Antibody variants against PatD

The starting design was an antibody Fv modelled against a mostly helical patch of the heterocyst frequency control protein PatD from Nostocales. Every structure and binding verdict here was computed, not measured.

Target: MSLNFKKYQEFATFLEQLSSDVTETRLDAPTLRQRLVVLRQWFVEQIVPLSDVDWREQSYQTEMSKQLRLLEIDMMFFQGARQSSTAQARMKTISDRITTLIQYCHAILQQEAPED

Starting design: VH: EVQLLESGGGLVQPGGSLRLSCAASGFTHEDIRESWVRQAPGKGLEWVSSIIDFLRATYYADSVKGRFTISRDNSKNTLYLQMNSLRAEDTAVYYCARDIVPPNGLGLAMAVWGQGTTVTVSS VL: QAVLTQPASLSASPGASASLTCTLRSGISVGDKSIYWYQQKPGSPPQYLLRYYSDSDKQQGSGVPSRFSGSKDASANAGILLISGLQSEDEADYYCMISHNMLYVFGGGTKLTVL

Backbone model:
């Protein structure tokens, strides 16, 4: 599955870069939202159409799709937050979902690697 | 208000090179897709290339792969198209276009366009 | 094999409606795609009109009259731009576009003549 593997590796790389930017820089909400929209489009166009997907891989794709939809909702609430503490809590939720997406990619990628 | 202005077009011989520029006034746009679209005289629109800078991802039409390179300079908020090994069939008006992400919606592909710059490839 | 196919021309009378089709190639389902529509008048750049994915997921361009609307015909695998109450200013070239495999792809365009 080298073609599918490459797609998940590429998506993981994009997500890892976004996670780093969220934690290390001061991305404003419009910038973060724009990046999430682009990443969801990439997922829909590059991951969803993959063929020869077994039940386990399909389960992860379904969960990734759910997390991406929830991120859009989270961004709506983050943009509406008026209190600093509320904004920090919503940003943490967003960061946690990006981490969860990365973990899903790694789980798929590890099915091609030797078991420890 | 976002405005796009292309420049760098001109007359060039086959095999020659040109670099097109697209200057954006106002907003920084490194976080959304930016594209070049061309239109040969009397013909339809043809997408040429796109860049998504924060992904470090570039995309090209088959007709230009290996000859054209899309890039941007974030300090100048400027998009470029380096065109090498030009052919007669590259003769067109070249537009730059940008996606927009509206506040209450999903991304809008190529929602803002420049006025175009003309490239003529002729011996 | 063209990815998107549009009729080359269409004529309609002022006040009538025009239905412009954009047919996707076999292997690409219209149900999976947002269909983007652009208007271009002679000597001018294209202008974004609207996007249609579904009745609950669509977006009109800024300043675009409500008489322009999008839909899909699943049985024909086609996107549709409907222009009702045609005015002489609607005479233009109309292009459909999709994003496929991260590439933007235009149809060949339809020249609409308003008689």
């Amino acid at each position: 599955m080298s073609l599918n593997f490459k797609k998940y590796q590429e998506f993981a790389t994009f997500l890892e870069q976004l996670s780093s930017d969220v934690t290390e820089t001061r991305l404003d909400a419009p910038t973060l939202r724009q990046r999430l929209v682009v990443l969801r489009q990439w997922f829909v166009e590059q991951i969803v159409p993959l063929s020869d997907v077994d039940w386990r891989e399909q389960s992860y794709q379904t969960e990734m799709s759910k997390q991406l939809r929830l991120l859009e909702i989270d961004m709506m609430f983050f943009q509406g937050a008026r209190q600093s503490s509320t904004a920090q809590a919503r940003m943490k939720t967003i960061s946690d979902r990006i981490t969860t997406l990365i973990q899903y990619c790694h789980a798929i990628l590890q099915q091609e690697a030797p078991e420890d | 208000e976002v405005q796009l202005l292309e420049s760098g077009g001109g007359l060039v011989q086959p095999g020659g090179s040109l670099r097109l520029s697209c200057a954006a006034s106002g907003f920084t746009h490194e976080d959304i897709r930016e594209s070049w679209v061309r239109q040969a005289p009397g013909k339809g629109l043809e997408w040429v290339s796109s860049i998504i800078d924060f992904l470090r991802a570039t995309y090209y039409a088959d007709s230009v792969k290996g000859r054209f390179t899309i890039s941007r300079d974030n300090s100048k908020n400027t998009l470029y198209l380096q065109m090498n090994s030009l052919r007669a069939e590259d003769t067109a008006v070249y537009y730059c276009a940008r996606d927009i992400v509206p506040p209450n919606g999903l991304g809008l592909a190529m929602a803002v366009w420049g006025q175009g710059t003309t490239v003529t490839v002729s011996s | 094999q063209a990815v998107l196919t549009q009729p080359a021309s269409l004529s309609a009378s002022p006040g009538a409606s025009a239905s412009l089709t954009c047919t996707l190639r076999s292997g690409i389902s219209v149900g999976d795609k947002s269909i983007y529509w652009y208007q271009q008048k002679p000597g001018s750049p294209p202008q974004y009109l609207l996007r249609y994915y579904s009745d609950s997921d669509k977006q009109q361009g800024s300043g675009v009259p409500s008489r322009f609307s999008g839909s899909k015909d699943a049985s024909a695998n086609a996107g549709i731009l409907l222009i009702s109450g045609l005015q002489s200013e609607d005479e233009a070239d109309y292009y459909c576009m999709i994003s496929h495999n991260m590439l933007y792809v235009f149809g060949g365009g339809t020249k609409l003549t308003v008689l």

Numbering runs sequentially along each chain. Binder residues are marked heavy or light, and unmarked residues are PatD's. Heavy I52, heavy F54 and heavy L55 in CDR-H2 covered F14, R35, V38 and L39. The CDR-H3 backbone hydrogen-bonded to R33, while CDR-L3 met Q41, W42, E45 and Q46. Each variant was built on the best so far, called the working design.

Heavy F54D replaced a ring that rested on R35, V38 and L39. Against the working design, it was predicted to lose heavily and was dropped. No reliable pose emerged, probably because a short, charged side chain could not cover that greasy patch.

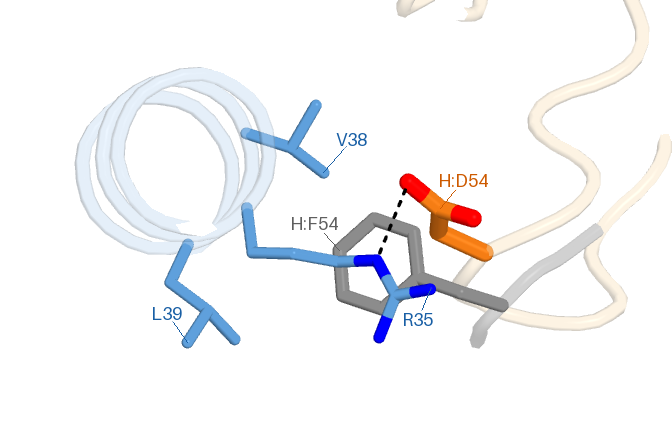
Heavy F54D, with the old side chain gray, the new one orange, and target R35, V38 and L39 blue. Throughout, dashed lines are the polar contacts of just the one model drawn; the discussion ignores those that don't recur across predictions.

Heavy D31T, heavy R33W and heavy G105R came together. The aspartate had formed a salt bridge with R35, the arginine had no stable contact, and the glycine backbone had bonded to target R33. The design came out as likely looser and was set aside. Heavy E30 took over the salt bridge, but heavy positions 102 and 105 lost their bonds to target R33, a plausible cost.

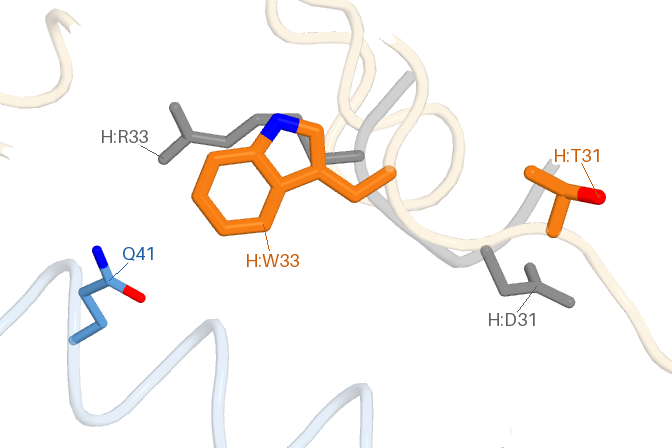
Heavy D31T and heavy R33W with target Q41, the old binder overlaid on the new pose.

Heavy Y59W and heavy L106V changed residues that grazed W42 and E72, respectively. The predicted call was little change, and neither was kept. The tryptophan still only grazed W42, and the valine found no partner. Heavy V101 gained a backbone bond to R33 as heavy G105 lost its own, perhaps an even trade.

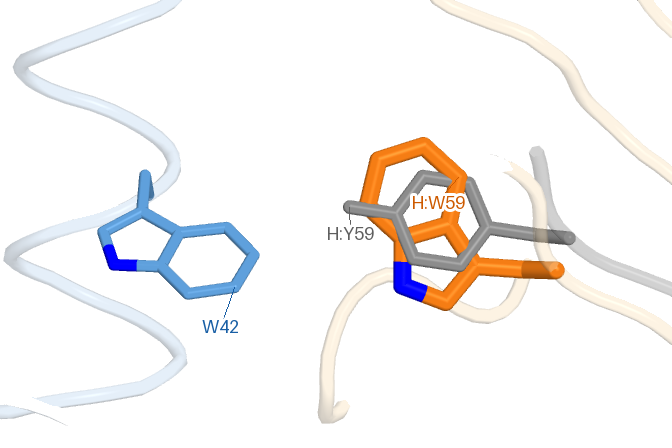
Heavy Y59W with target W42.

Heavy I32P, heavy L106W and heavy G107T replaced a contact with Q34 and glancing touches on E72 and V37. With these swaps, affinity was expected to rise, and this became the working design. The tryptophan lay against V37, R40 and Q41, while the other new residues touched little. Its broad ring seemed the likeliest contributor, though it was not tested alone.

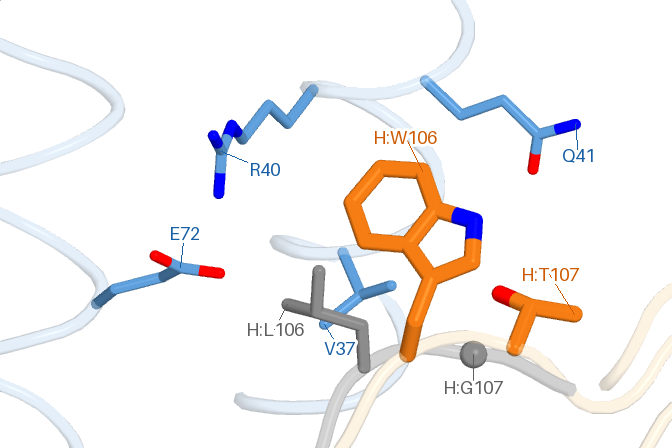
Heavy L106W and heavy G107T with target V37, R40, Q41 and E72.

Next came heavy H29F, heavy R56L and light S99K. The histidine had bonded to D28 and T31, the arginine had brushed Q17, and the serine had bonded to Q41 and E45. Modelled binding was far weaker, and the design was dropped. The lysine paired with E45, but the phenylalanine made no stable contact and the pose shifted. Lost hydrogen bonds and crowding by lysine may both have mattered.

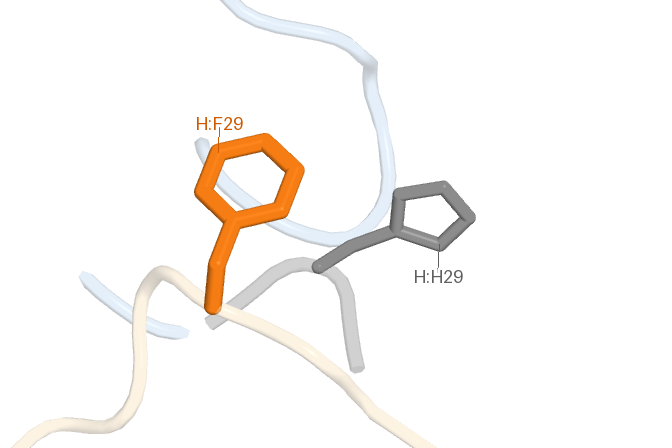
Heavy H29F, with the old binder overlaid on the new pose.

Heavy H29G and heavy R33M replaced that same histidine and an arginine with no lasting target contact. The binder was predicted to grip worse, so neither stayed. Neither new residue engaged PatD, and heavy W106 slipped off V37. Losing the bonds to D28 and T31 was the simplest explanation.

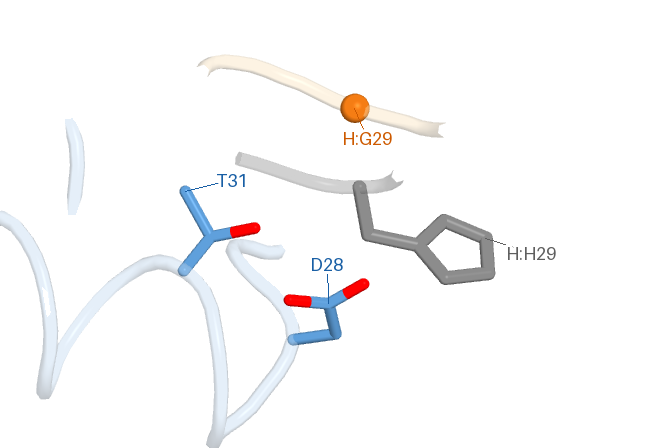
Heavy H29G with target D28 and T31.

Heavy V101H and heavy G105Q altered a valine lying on Q34 and V37 and the glycine bonded to R33. The pair lost to the working design in predicted binding and was discarded. The histidine added V38, but heavy positions 102, 103 and 105 lost their backbone bonds to R33, which probably outweighed the gains.

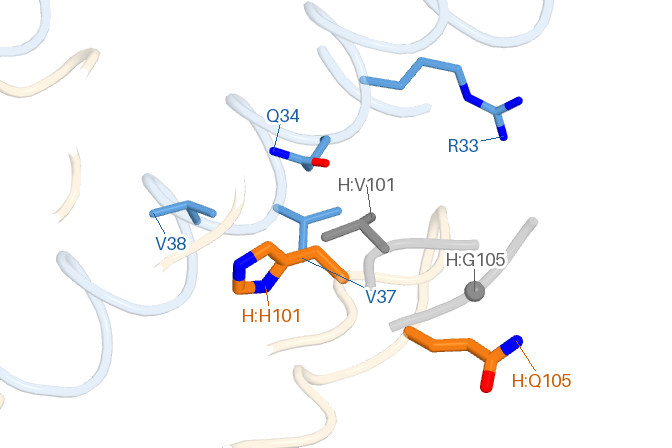
Heavy V101H and heavy G105Q with target R33, Q34, V37 and V38.

Heavy E30V and heavy N104R replaced a glutamate resting on Q34 and an asparagine skimming R33. Predicted binding came out on par, and the working design stood. Both new residues only skimmed those partners, suggesting that neither position bore much load.

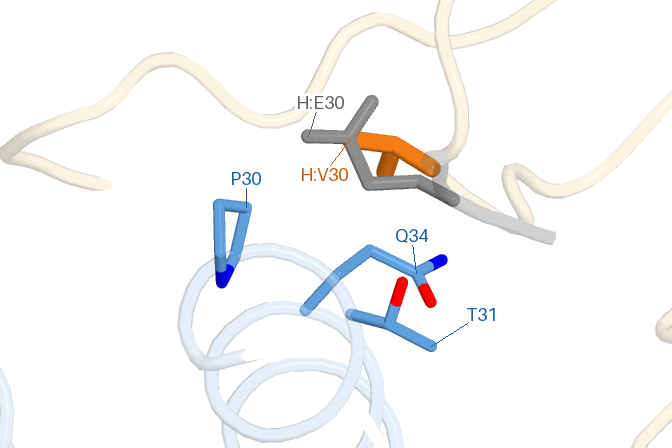
Heavy E30V with target P30, T31 and Q34.

Heavy A57S changed a residue at the edge of F14. The prediction showed no real effect, and the swap was left behind. Serine stayed equally marginal. Heavy Y59 lost a hydrogen bond to W42, apparently at little cost.

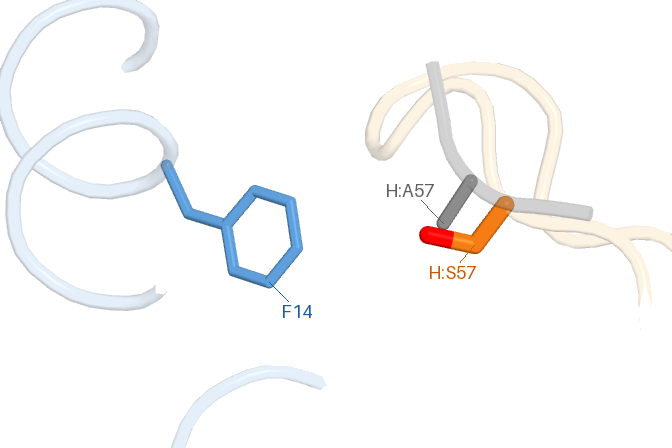
Heavy A57S with target F14.

Heavy Y59M, light S99K and light M102K followed. The tyrosine had bonded to W42, the serine to Q41 and E45, and the methionine had nestled among Q41, W42, E45 and Q46. Affinity was expected to fall sharply, and none was kept. The lysines formed salt bridges with E45 and E10, but the old hydrogen bonds and most of the methionine's packing vanished. Charge pairing seemed a poor substitute for close fit.

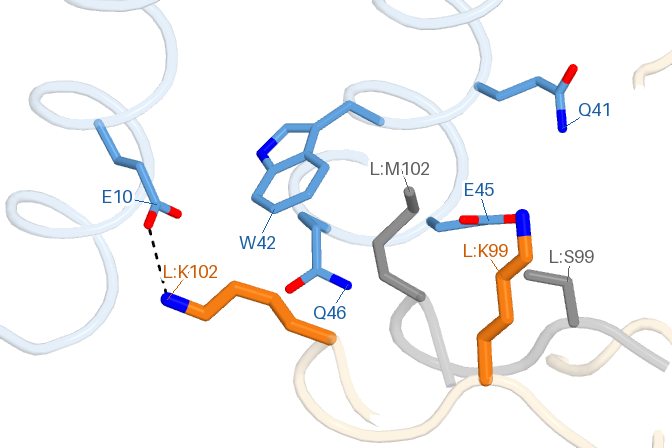
Light M102K and light S99K with target E10, Q41, W42, E45 and Q46.

Heavy P102T replaced a proline whose backbone bonded to R33. Computed binding was weaker, so the proline stayed. Threonine kept that bond, but heavy P103 and heavy G105 lost theirs. The rigid ring probably shaped the loop around R33.

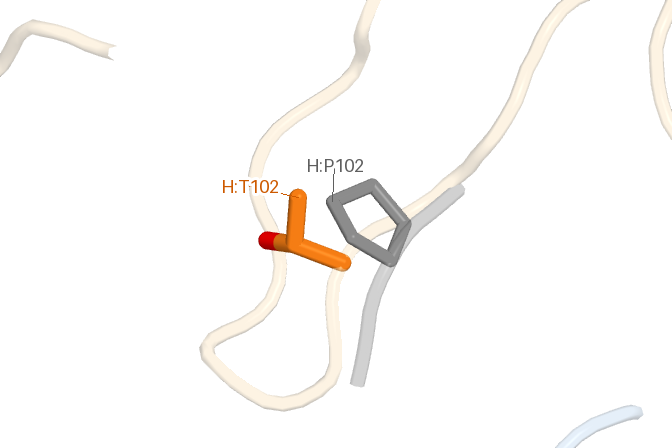
The heavy P102T swap in close-up.

Heavy V101T put a hydroxyl on the side chain touching Q34 and V37. The modelled grip was about the same, and valine was retained. Threonine made the same contacts, suggesting that a small branched shape sufficed.

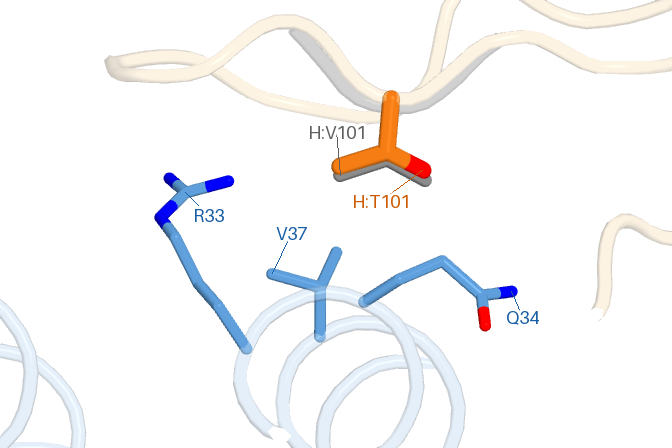
Heavy V101T with target R33, Q34 and V37.

Heavy G105S added a small side chain where the backbone bonded to R33. It was predicted to beat the working design and took its place. The bond survived, though that of heavy P103 did not, and heavy W106 traded Q41 for R33, L36 and E72. Serine may have helped indirectly, by reseating the tryptophan.

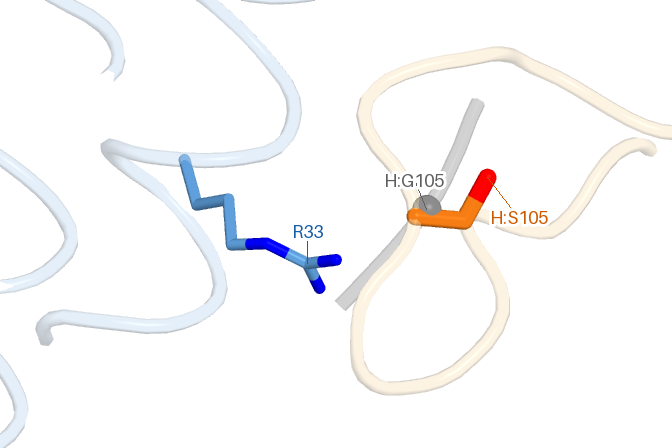
Heavy G105S with target R33.

Heavy D31A and heavy A109I changed residues that had no stable hold on PatD at this stage. The design came out as likely tighter, and both swaps were carried forward. The alanine only brushed Q34 and the isoleucine made no lasting contact, so direct contacts did not explain the gain. Bonds regained from heavy H29 to D28 and heavy P103 to R33 hinted at loop adjustment.

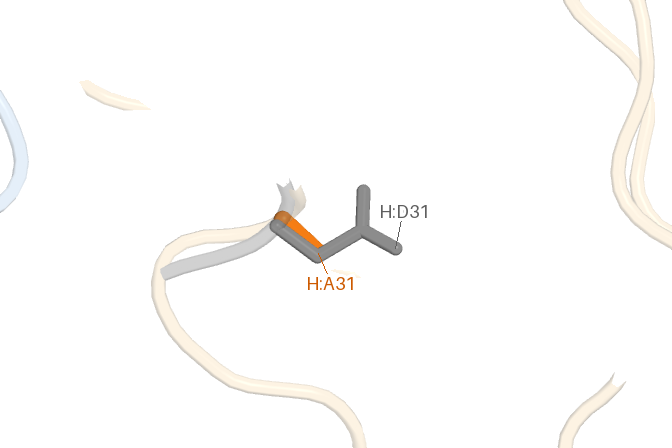
The heavy D31A swap in close-up.

Heavy T107G removed a side chain that grazed V37. The predicted call was no real change, and threonine stayed. Glycine grazed V37 too, though heavy P103 lost its bond to R33. The threonine apparently contributed little.

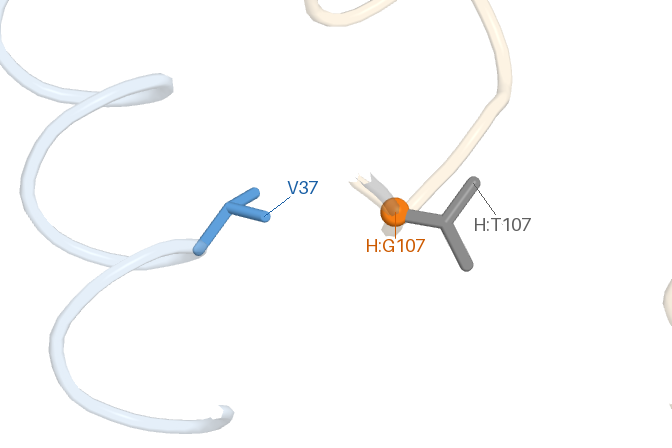
Heavy T107G with target V37.

Heavy H29R, heavy N104S and heavy W106Y were combined. The histidine had met D28 and P30, the asparagine had skimmed R33, and the tryptophan had covered R33, L36, V37, R40, E72 and M75. Affinity was expected to hold steady, and the working design stood. Arginine formed a salt bridge with D28 and bonded to T31, serine found no partner, and tyrosine kept all the packing except on M75. The main roles seemed preserved.

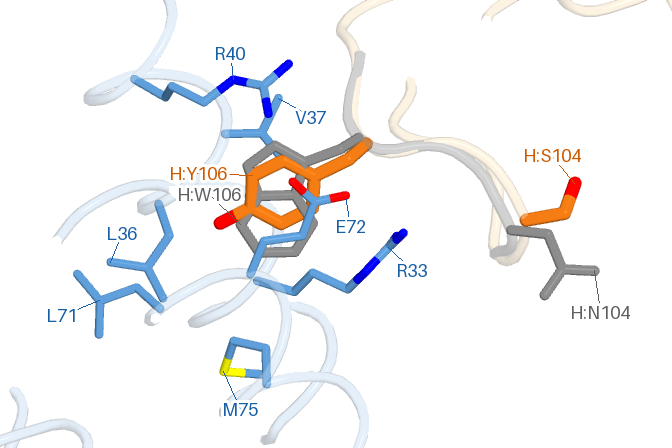
Heavy W106Y and heavy N104S with target R33, L36, V37, R40, L71, E72 and M75.

The best design overall carried the heavy swaps D31A, I32P, G105S, L106W, G107T and A109I. Its modelled interface was confident, and its predicted binding was far better than the start's.

Final design: VH: EVQLLESGGGLVQPGGSLRLSCAASGFTHEAPRESWVRQAPGKGLEWVSSIIDFLRATYYADSVKGRFTISRDNSKNTLYLQMNSLRAEDTAVYYCARDIVPPNSWTLIMAVWGQGTTVTVSS VL: QAVLTQPASLSASPGASASLTCTLRSGISVGDKSIYWYQQKPGSPPQYLLRYYSDSDKQQGSGVPSRFSGSKDASANAGILLISGLQSEDEADYYCMISHNMLYVFGGGTKLTVL

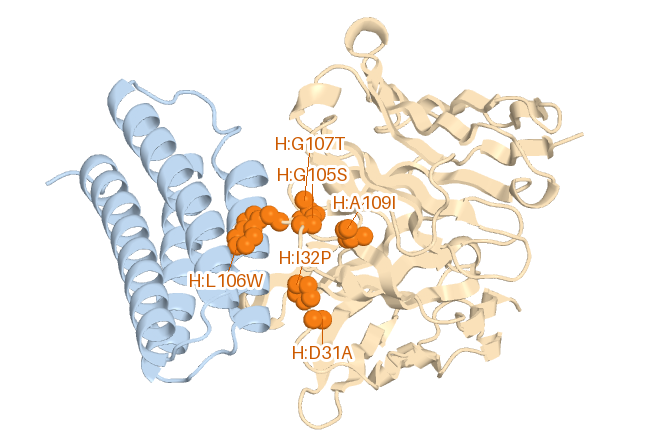
The final complex, with PatD pale blue, the binder pale orange, and side chains changed from the start as orange spheres.

The predictions favored a hydrophobic ring at heavy 54 against R35 and V38, and a large aromatic at heavy 106 against V37 and R40. They favored a CDR-H3 backbone presented to target R33, with proline at heavy 102, serine at heavy 105 and a small branched neighbour at heavy 101. On the flanks, they favored a polar partner for D28 at heavy 29, such as histidine or arginine, with serine at light 99 and methionine at light 102. They argued against aspartate at heavy 54 and threonine at heavy 102. From combined swaps only, they also disfavored long side chains at heavy 105, phenylalanine or glycine at heavy 29, and lysine at light 99 or 102, even where it made a salt bridge.